The starting design is a nanobody that sits against a LysR substrate-binding domain-containing protein from Alphaproteobacteria, touching it with CDR2, CDR3 and one face of its framework. All structures here are computed, and every change in binding comes from a model judging predicted interfaces, with nothing measured.

Target: MITLTEEGERLLGHARLILEDIALAEADLAKRRDAPEGLVRVGVTTALGLFISRTLLGELYERYPLLQVELLMSDWHGSMIEEGLDAAFRIGHVAEDHLIQRRICDITRVLVAAPSYLAERGPAARAEDLSGHELIGYGYDRDPVTWSVDGLTVRVEGRFKSNSSALAHQAALAGLGIGLLPAFQVHDDLSHGRLSPVLPASTIAPLHLSIVYRPGRRLPPRTRMFIEFSKEKLELLVGA

Starting nanobody: EVQLVESGGGLVQAGGSLRLSCVASGINVKLSPLAWYRQPPGNERDWVATIEGDDINYADSVKGRFTVSRDNAKNTLYLQMNSLEPEDTATYYCWDILRTIWGQGTLVTVSS

Backbone model:
């Protein structure tokens, strides 16, 4: 059994790009690009990947039956080349200014808590009340997490913090406090009463959803169609 | 832009019935997860019912008395409320869950 070193993974990533460019050049010379086909490898967060798999892929395959899709949890410590990604979804700030960024839509966020938590701790009637609650943090750094709710900066203090919105979501379901989570991620729990909205009339800035890919390359038809389909459908389903 | 406009609220006697409407623009009610919530005077908004596609879910307190339906041609969501009780007194809101957009609300008052 053969496994690759980290350096070997990087070389493999570069080799895949070179072979893809050759294939595109051959296709261009043949002037035959009828329907998009082949594999598209796309980086996602777990929460967005679950949403896309449940809501978009069926229609994608009906429209483009020759496409194949791999959704991979993106590791920001690795490069798109090393991971072999054709594109990646990003929610929030895109730090890689060397990538092409296409805006997809805005993602709304909602403050949520389990009904059991609210029954025990009482409701929040105003943003100022949040400081008296357990707040579920989501962030990568050791820096304090803050929320802006109705223009008030709220320090997110509580017993639980994670670098995964999926884990923050589970903490909210378990009644550990109030979380601020994307609406697409929690909509099913809101629809079934497993979570309740907190301060539902408050103003909370949305996050930007983008898709990113490498500059200086002609996108294969399969990748272009995936991006265009995703933009169309995500704007329709979740765009604000 | 997305807008939700509720109507049909009013004063009704206990045991009576009322139908609320939520007219949507900028979304397709057939495709969007939509919910009814209610806010009793002085309280938080409580979940009443949700419709997503053909799936309809109700809070236990309203099962058997309230029915959600929609008219796709009019892009309108309905809440049929039967056997109303004074505890049903609230402002009723329509909510687009994924976009977090609320309507203005329509007041229902159930007198004893």
């Amino acid at each position: 059994m053969i496994t690759l070193t980290e350096e070997g993974e990087r070389l493999l990533g570069h080799a895949r790009l070179i072979l893809e460019d050759i294939a595109l050049a051959e296709a261009d010379l043949a002037k035959r690009r009828d329907a998009p086909e082949g594999l598209v490898r796309v980086g996602v967060t777990t929460a967005l990947g679950l949403f896309i798999s449940r809501t978009l892929l069926g229609e994608l395959y009906e429209r483009y039956p020759l496409l194949q899709v791999e959704l991979l949890m993106s590791d920001w410590h690795g490069s798109m080349i090393e991971e072999g990604l054709d594109a990646a979804f990003r929610i929030g700030h895109v730090a890689e200014d060397h990538l092409i960024q296409r805006r997809i839509c805005d993602i709304t966020r909602v403050l949520v808590a389990a009904p059991s938590y609210l029954a025990e701790r009482g409701p929040a009637a105003r943003a100022e009340d949040l400081s008296g609650h357990e707040l579920i943090g989501y962030g990568y750094d050791r820096d304090p997490v803050t929320w802006s709710v109705d223009g008030l900066t709220v320090r997110v203090e509580g017993r639980f913090k994670s670098n995964s919105s999926a884990l923050a979501h589970q903490a909210a379901l378990a009644g550990l406090g109030i979380g601020l989570l994307p609406a697409f991620q929690v909509h099913d729990d809101l629809s079934h009463g497993r979570l309740s909205p907190v301060l539902p009339a408050s103003t909370i800035a949305p996050l930007h959803l983008s898709i990113v890919y490498r500059p200086g390359r002609r996108l294969p038809p399969r990748t272009r169609m995936f991006i265009e389909f995703s933009k169309e459908k995500l704007e329709l389903l979740v765009g604000a | 832009e997305v807008q939700l406009v509720e109507s049909g609220g009013g004063l009704v006697q206990a045991g009576g019935s009322l139908r609320l409407s939520c007219v949507a623009s900028g979304i397709n009610v057939k495709l969007s997860p939509l919910a009814w919530y209610r806010q009793p005077p002085g309280n938080e908004r409580d979940w009443v019912a949700t419709i997503e596609g053909d799936d309809i879910n109700y809070a236990d307190s309203v099962k058997g008395r309230f029915t959600v339906s929609r008219d796709n041609a009019k892009n309108t969501l309905y809440l049929q409320m039967n056997s109303l009780e004074p505890e049903d007194t609230a402002t009723y809101y329509c909510w687009d869950i994924l976009r977090t957009i609320w309507g203005q609300g329509t007041l229902v008052t159930v007198s004893s």

Residues are numbered sequentially along each chain, without an antibody numbering scheme. In the binder's CDR3, Ile97 and Leu98 lie along a target helix bearing Phe184, His187, Leu190 and Ser191, while Arg99 hydrogen-bonds to the backbone near the target's C-terminus. From CDR2, Thr50 and Asn57 hydrogen-bond to the same helix at Ser191 and His192. The binder's Tyr37, Arg45, Trp95 and Trp102 cover the target's loop prolines Pro197 and Pro200. Every swap below is made in the binder and compared with the working design, the best one so far.

Checked in silico, Glu52→Gln/Ile97→Phe/Leu98→Pro looks like a large downgrade. The model cannot place this mutant reliably, so only the old contacts offer clues. Gln52 removes a negative charge near the target's Asp188, which ought to be harmless. However, Phe97 brings a bulky ring to the helix, and proline lacks the amide hydrogen and restricts the backbone where Leu98 bonded to the target's Thr108. Either could be responsible.

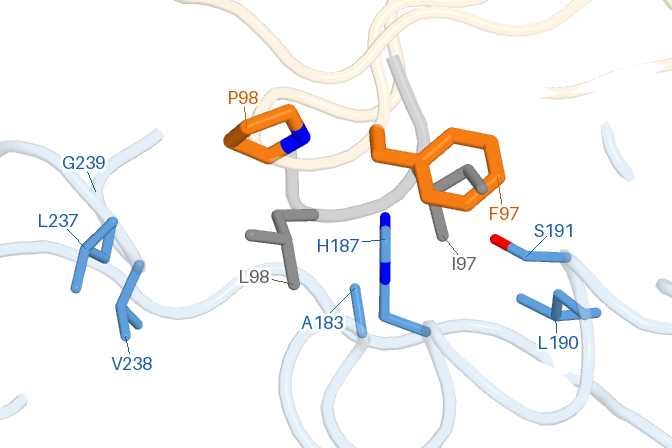
Leu98→Pro and Ile97→Phe near the target's His187, Leu190 and Ser191, with old side chains gray, new ones orange and target residues blue. Each close-up shows one of several predicted models, with close polar atoms joined by dashes; only those that persist from model to model count as bonds in the text.

The model says Thr100→Phe greatly weakens the interface. Thr100, in CDR3, rests against the target's Thr108, and with phenylalanine there no dependable binding arrangement emerges. Since this is the only swap, a reasonable inference is that the site cannot accommodate a large, rigid ring.

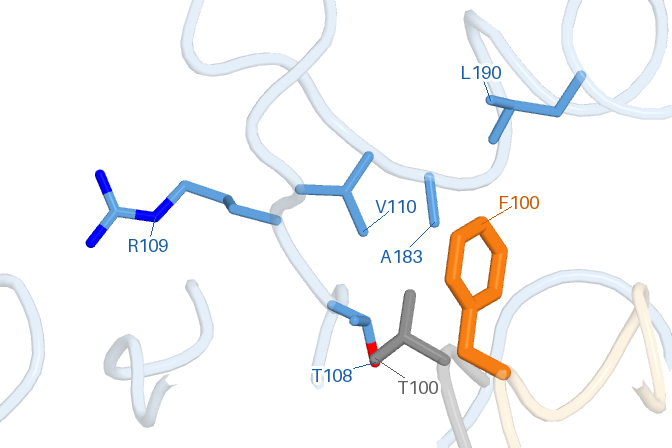
Thr100→Phe beside the target's Thr108, Val110 and Ala183.

The Ser32→Ile/Gly53→Lys/Thr100→Gln mutant is predicted to bind more tightly, and it becomes the working design. Gln100 keeps the contact with the target's Thr108 and reaches on to Val110 and Ala183, as a slim, flexible side chain can. Positions 32 in CDR1 and 53 in CDR2 have no lasting contact with the target before or after. They could still influence loop shape, so the gain cannot be assigned to glutamine alone.

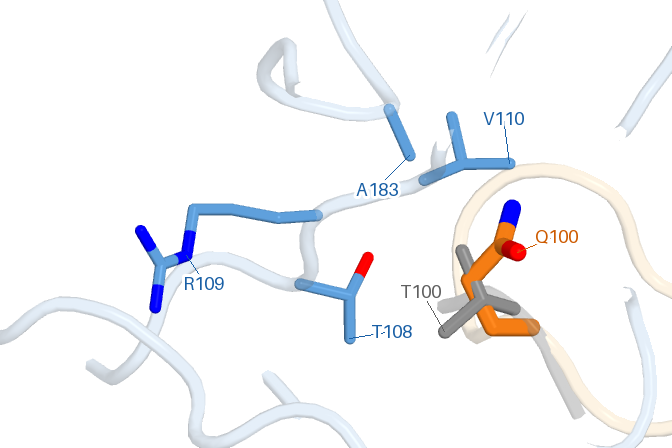
Thr100→Gln with the target's Thr108, Val110 and Ala183.

With Asn57→Ala, the modelled complex seems more tightly bound, and the swap is carried forward. Asn57 lay against the target's His192 and hydrogen-bonded to it, whereas alanine only grazes Ser191 and His192. The contacts do not explain the gain. Perhaps the bond did not repay the cost of stripping water from two polar groups.

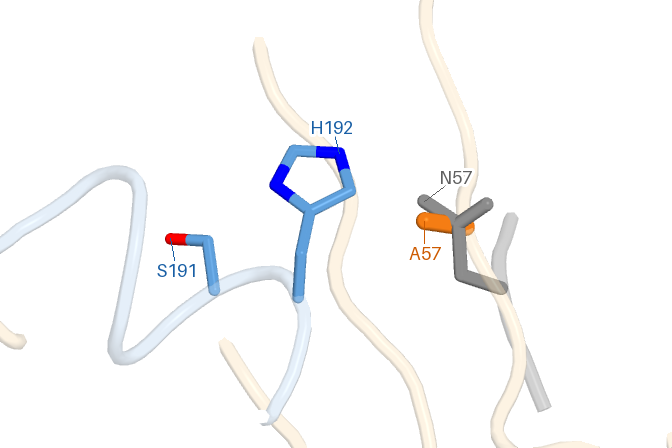
Asn57→Ala next to the target's Ser191 and His192.

Glu52→Gln/Ile97→Tyr/Leu98→Ile sends predicted binding far down, and the mutant finds no convincing position on the target. Glu52 was only brushing the target's His187, but Ile97 fitted against His187, Leu190 and Ser191, and Leu98 against Phe184, His187 and Val238. A ring at 97 and an earlier branch at 98 may both spoil that fit, though the swaps cannot be separated.

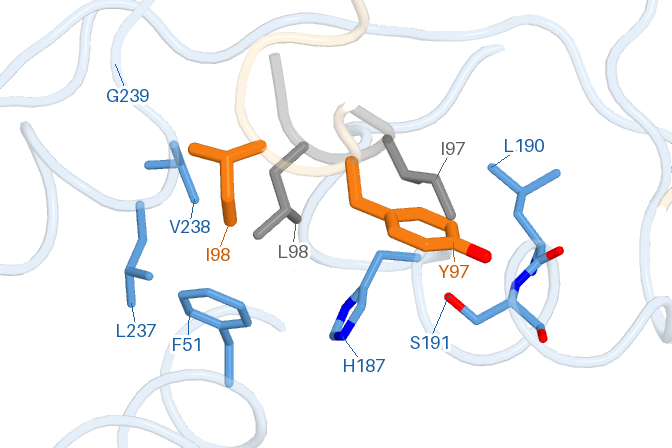
Leu98→Ile and Ile97→Tyr, laid onto the earlier design's pose, near the target's His187, Leu190 and Val238.

In silico, Leu31→Gln/Glu52→Leu/Leu98→Asp appears to be a major step down, with no trustworthy pose. Leu31, in CDR1, had only light contact with the target's Leu236 and Leu237, as did Glu52 with His187. The likeliest culprit is Asp98, which would put a charge into the largely hydrophobic patch around the target's Phe184 and Val238, but it is not tested alone.

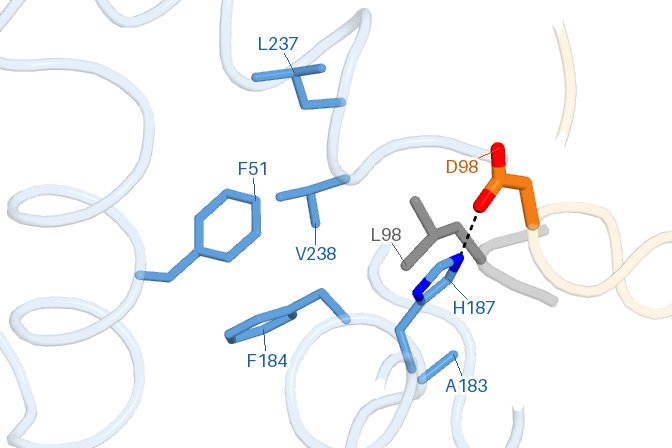
Leu98→Asp among the target's Phe51, Phe184, His187 and Val238.

According to the model, Leu34→Ile/Ile56→Ser/Gln100→Thr strengthens the interface, making this the new working design. The restored threonine touches the target's Thr108 and Val110 but gives up Ala183, so glutamine's longer reach appears dispensable. Neither position 34 in CDR1 nor 56 in CDR2 holds a steady contact in either version. The contacts leave the gain unexplained, and an indirect effect on the loops is possible.

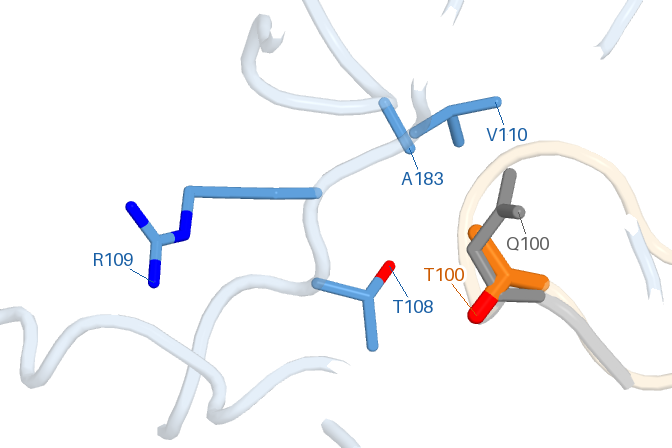
Gln100→Thr beside the target's Thr108, Val110 and Ala183.

The Pro33→Leu/Ala57→Asn/Thr100→Gln mutant is expected to bind less tightly than the working design. Locally it gains contacts: Leu33 in CDR1 presses on the target's His187, which proline only skimmed, Asn57 bonds to His192 again, and Gln100 regains Ala183. Elsewhere, Leu98 loses the target's Val238 and Arg99 its bond to the Gly239 backbone. The additions may come at the expense of CDR3's seating, and the result agrees with the earlier preference for Ala57 without isolating it.

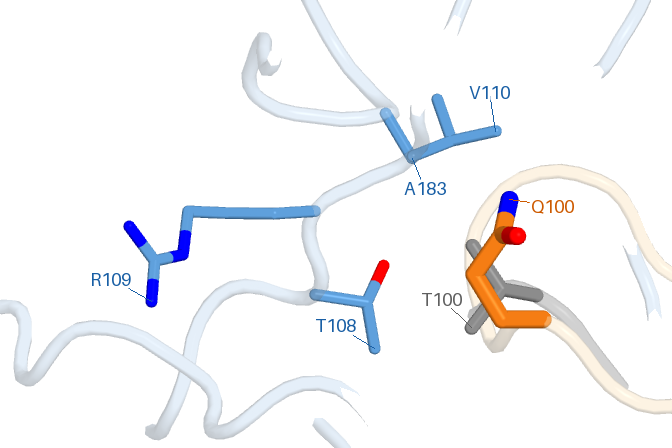
Thr100→Gln against the target's Thr108, Val110 and Ala183.

With Thr50→Phe, the computed complex seems far more loosely bound. Threonine both touched the target's Ser191 and hydrogen-bonded to its backbone. Phenylalanine lies against Ser191 and His192 but cannot make that bond. Glu52 is no longer close to the like charge of the target's Asp188, yet this does not rescue the mutant. The lost hydroxyl, the added bulk or both probably account for the drop.

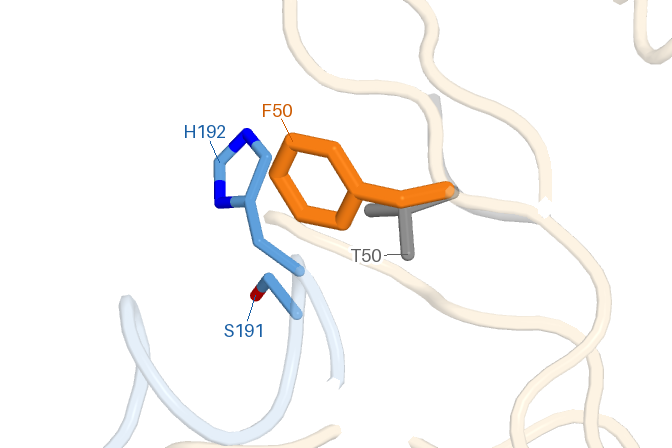
Thr50→Phe at the target's Ser191 and His192, with the old binder laid onto the new pose.

Pro33→Ser leaves predicted binding about level, and the working design keeps its proline. Pro33 lightly touched the target's His187 and Ser191, while serine brushes only His187. Arg99 also loses its bonds to the target's Leu236 and Gly239, and Thr100 its contact with Val110, without evident cost. Position 33 thus seems peripheral, and not every bond from Arg99 seems necessary.

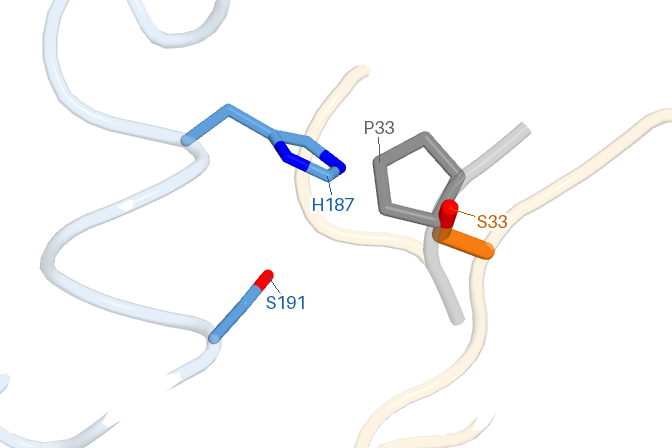
Pro33→Ser near the target's His187 and Ser191.

Tested computationally, Trp95→Met/Ile97→Val/Arg99→Asn looks like a severe downgrade and yields no well-defined complex. All three swaps shrink CDR3 side chains. Trp95 spanned the target's Leu190 and Pro197, Ile97 fitted the helix, and Arg99 bonded to the backbone of Glu235, Leu236 and Gly239. The smaller replacements plausibly leave gaps and fall short of these partners, although their individual shares are unknown.

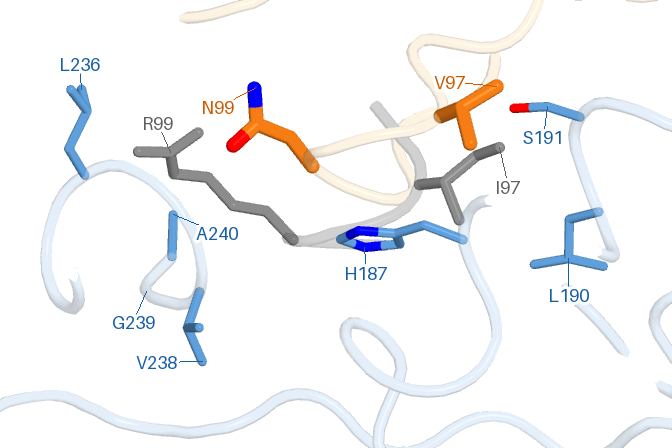
Ile97→Val and Arg99→Asn with the target's His187, Leu190, Leu236 and Gly239.

The model finds that Leu31→Val/Thr50→Asp/Ile97→Phe weakens the interface sharply, again leaving the pose uncertain. Valine shortens a side chain that rested on the target's Leu236. Aspartate replaces the hydroxyl bonded to the Ser191 backbone with a charged group that normally cannot donate a hydrogen bond. Phenylalanine once more puts a ring against the helix. Any of these could contribute.

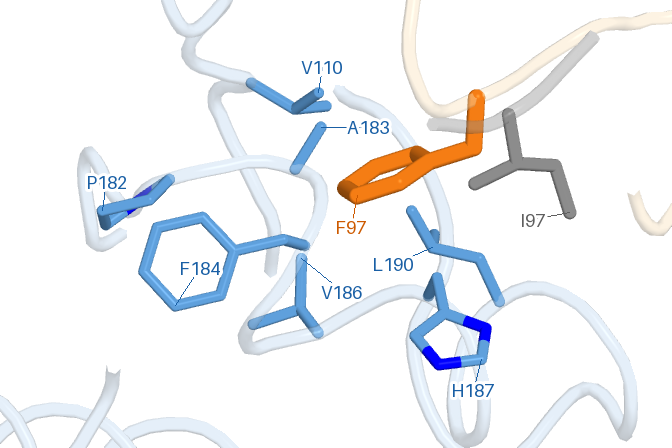
Ile97→Phe, laid onto the earlier design's pose, near the target's Phe184, His187 and Leu190.

The Ile97→Met mutant is predicted to bind much less tightly. Methionine touches the same target residues, His187, Leu190 and Ser191, but its neighbours suffer: Leu98 loses the target's Val238, and Thr100 loses Val110. This single swap suggests that hydrophobicity is not enough at 97. Isoleucine's compact, branched shape may hold CDR3 in place in a way that a flexible chain does not.

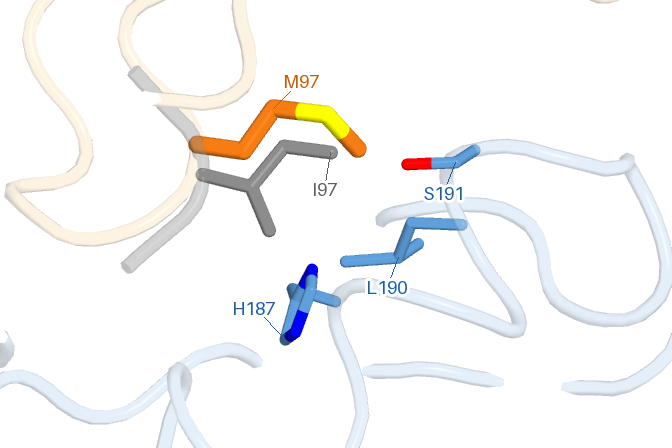
Ile97→Met against the target's His187, Leu190 and Ser191.

With Thr100→Ser, the modelled complex seems about as tightly bound, so threonine stays. Lacking the methyl group, serine makes only faint contact with the target's Thr108 and Val110, while the binder's Arg99 gains a backbone hydrogen bond to Thr108. The two changes may offset each other.

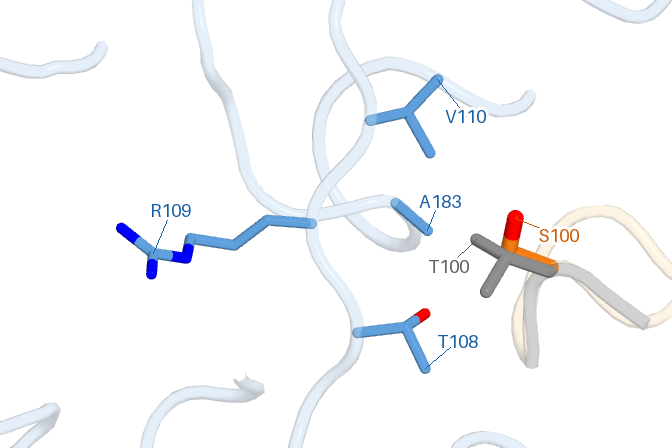
Thr100→Ser beside the target's Thr108 and Val110.

The best design overall carries Ser32→Ile/Leu34→Ile/Gly53→Lys/Ile56→Ser/Asn57→Ala. It is predicted to bind far better than the start, and its interface is modelled with confidence.

Final nanobody: EVQLVESGGGLVQAGGSLRLSCVASGINVKLIPIAWYRQPPGNERDWVATIEKDDSAYADSVKGRFTVSRDNAKNTLYLQMNSLEPEDTATYYCWDILRTIWGQGTLVTVSS

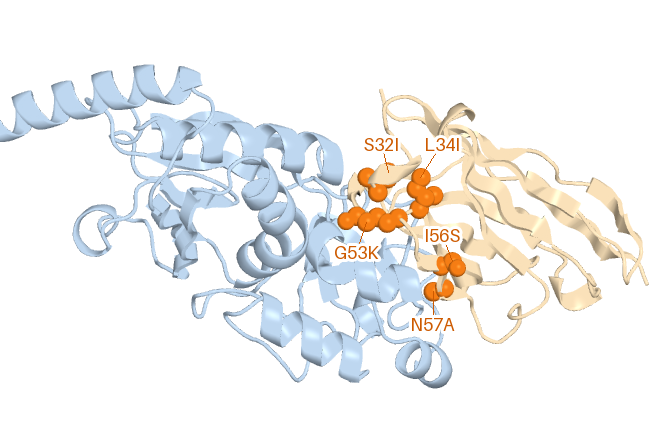
The whole final complex, with the target pale blue, the binder pale orange and side chains that differ from the start as orange spheres.

The predictions favor a binder that preserves its fit along the target's helix from Phe184 to His192. The clearest preferences are for isoleucine at 97, against His187, Leu190 and Ser191, and threonine at 50, bonding to the Ser191 backbone. They also support keeping hydrophobic Leu98 by Phe184 and Val238, broad Trp95 over Leu190 and Pro197, and long Arg99 at the C-terminal backbone, though these were changed only in combination. The framework contacts with the target's prolines persist but were never varied.

Around this core, the model prefers alanine to asparagine at 57 and accepts threonine, serine or glutamine at 100. The other retained swaps make no steady target contact, and their separate effects are unknown. The predictions argue against phenylalanine at 50 or 100, methionine at 97 and, less directly, rings at 97 or proline or aspartate at 98. An added contact is no guarantee of better predicted binding, especially when CDR3 loses others in exchange.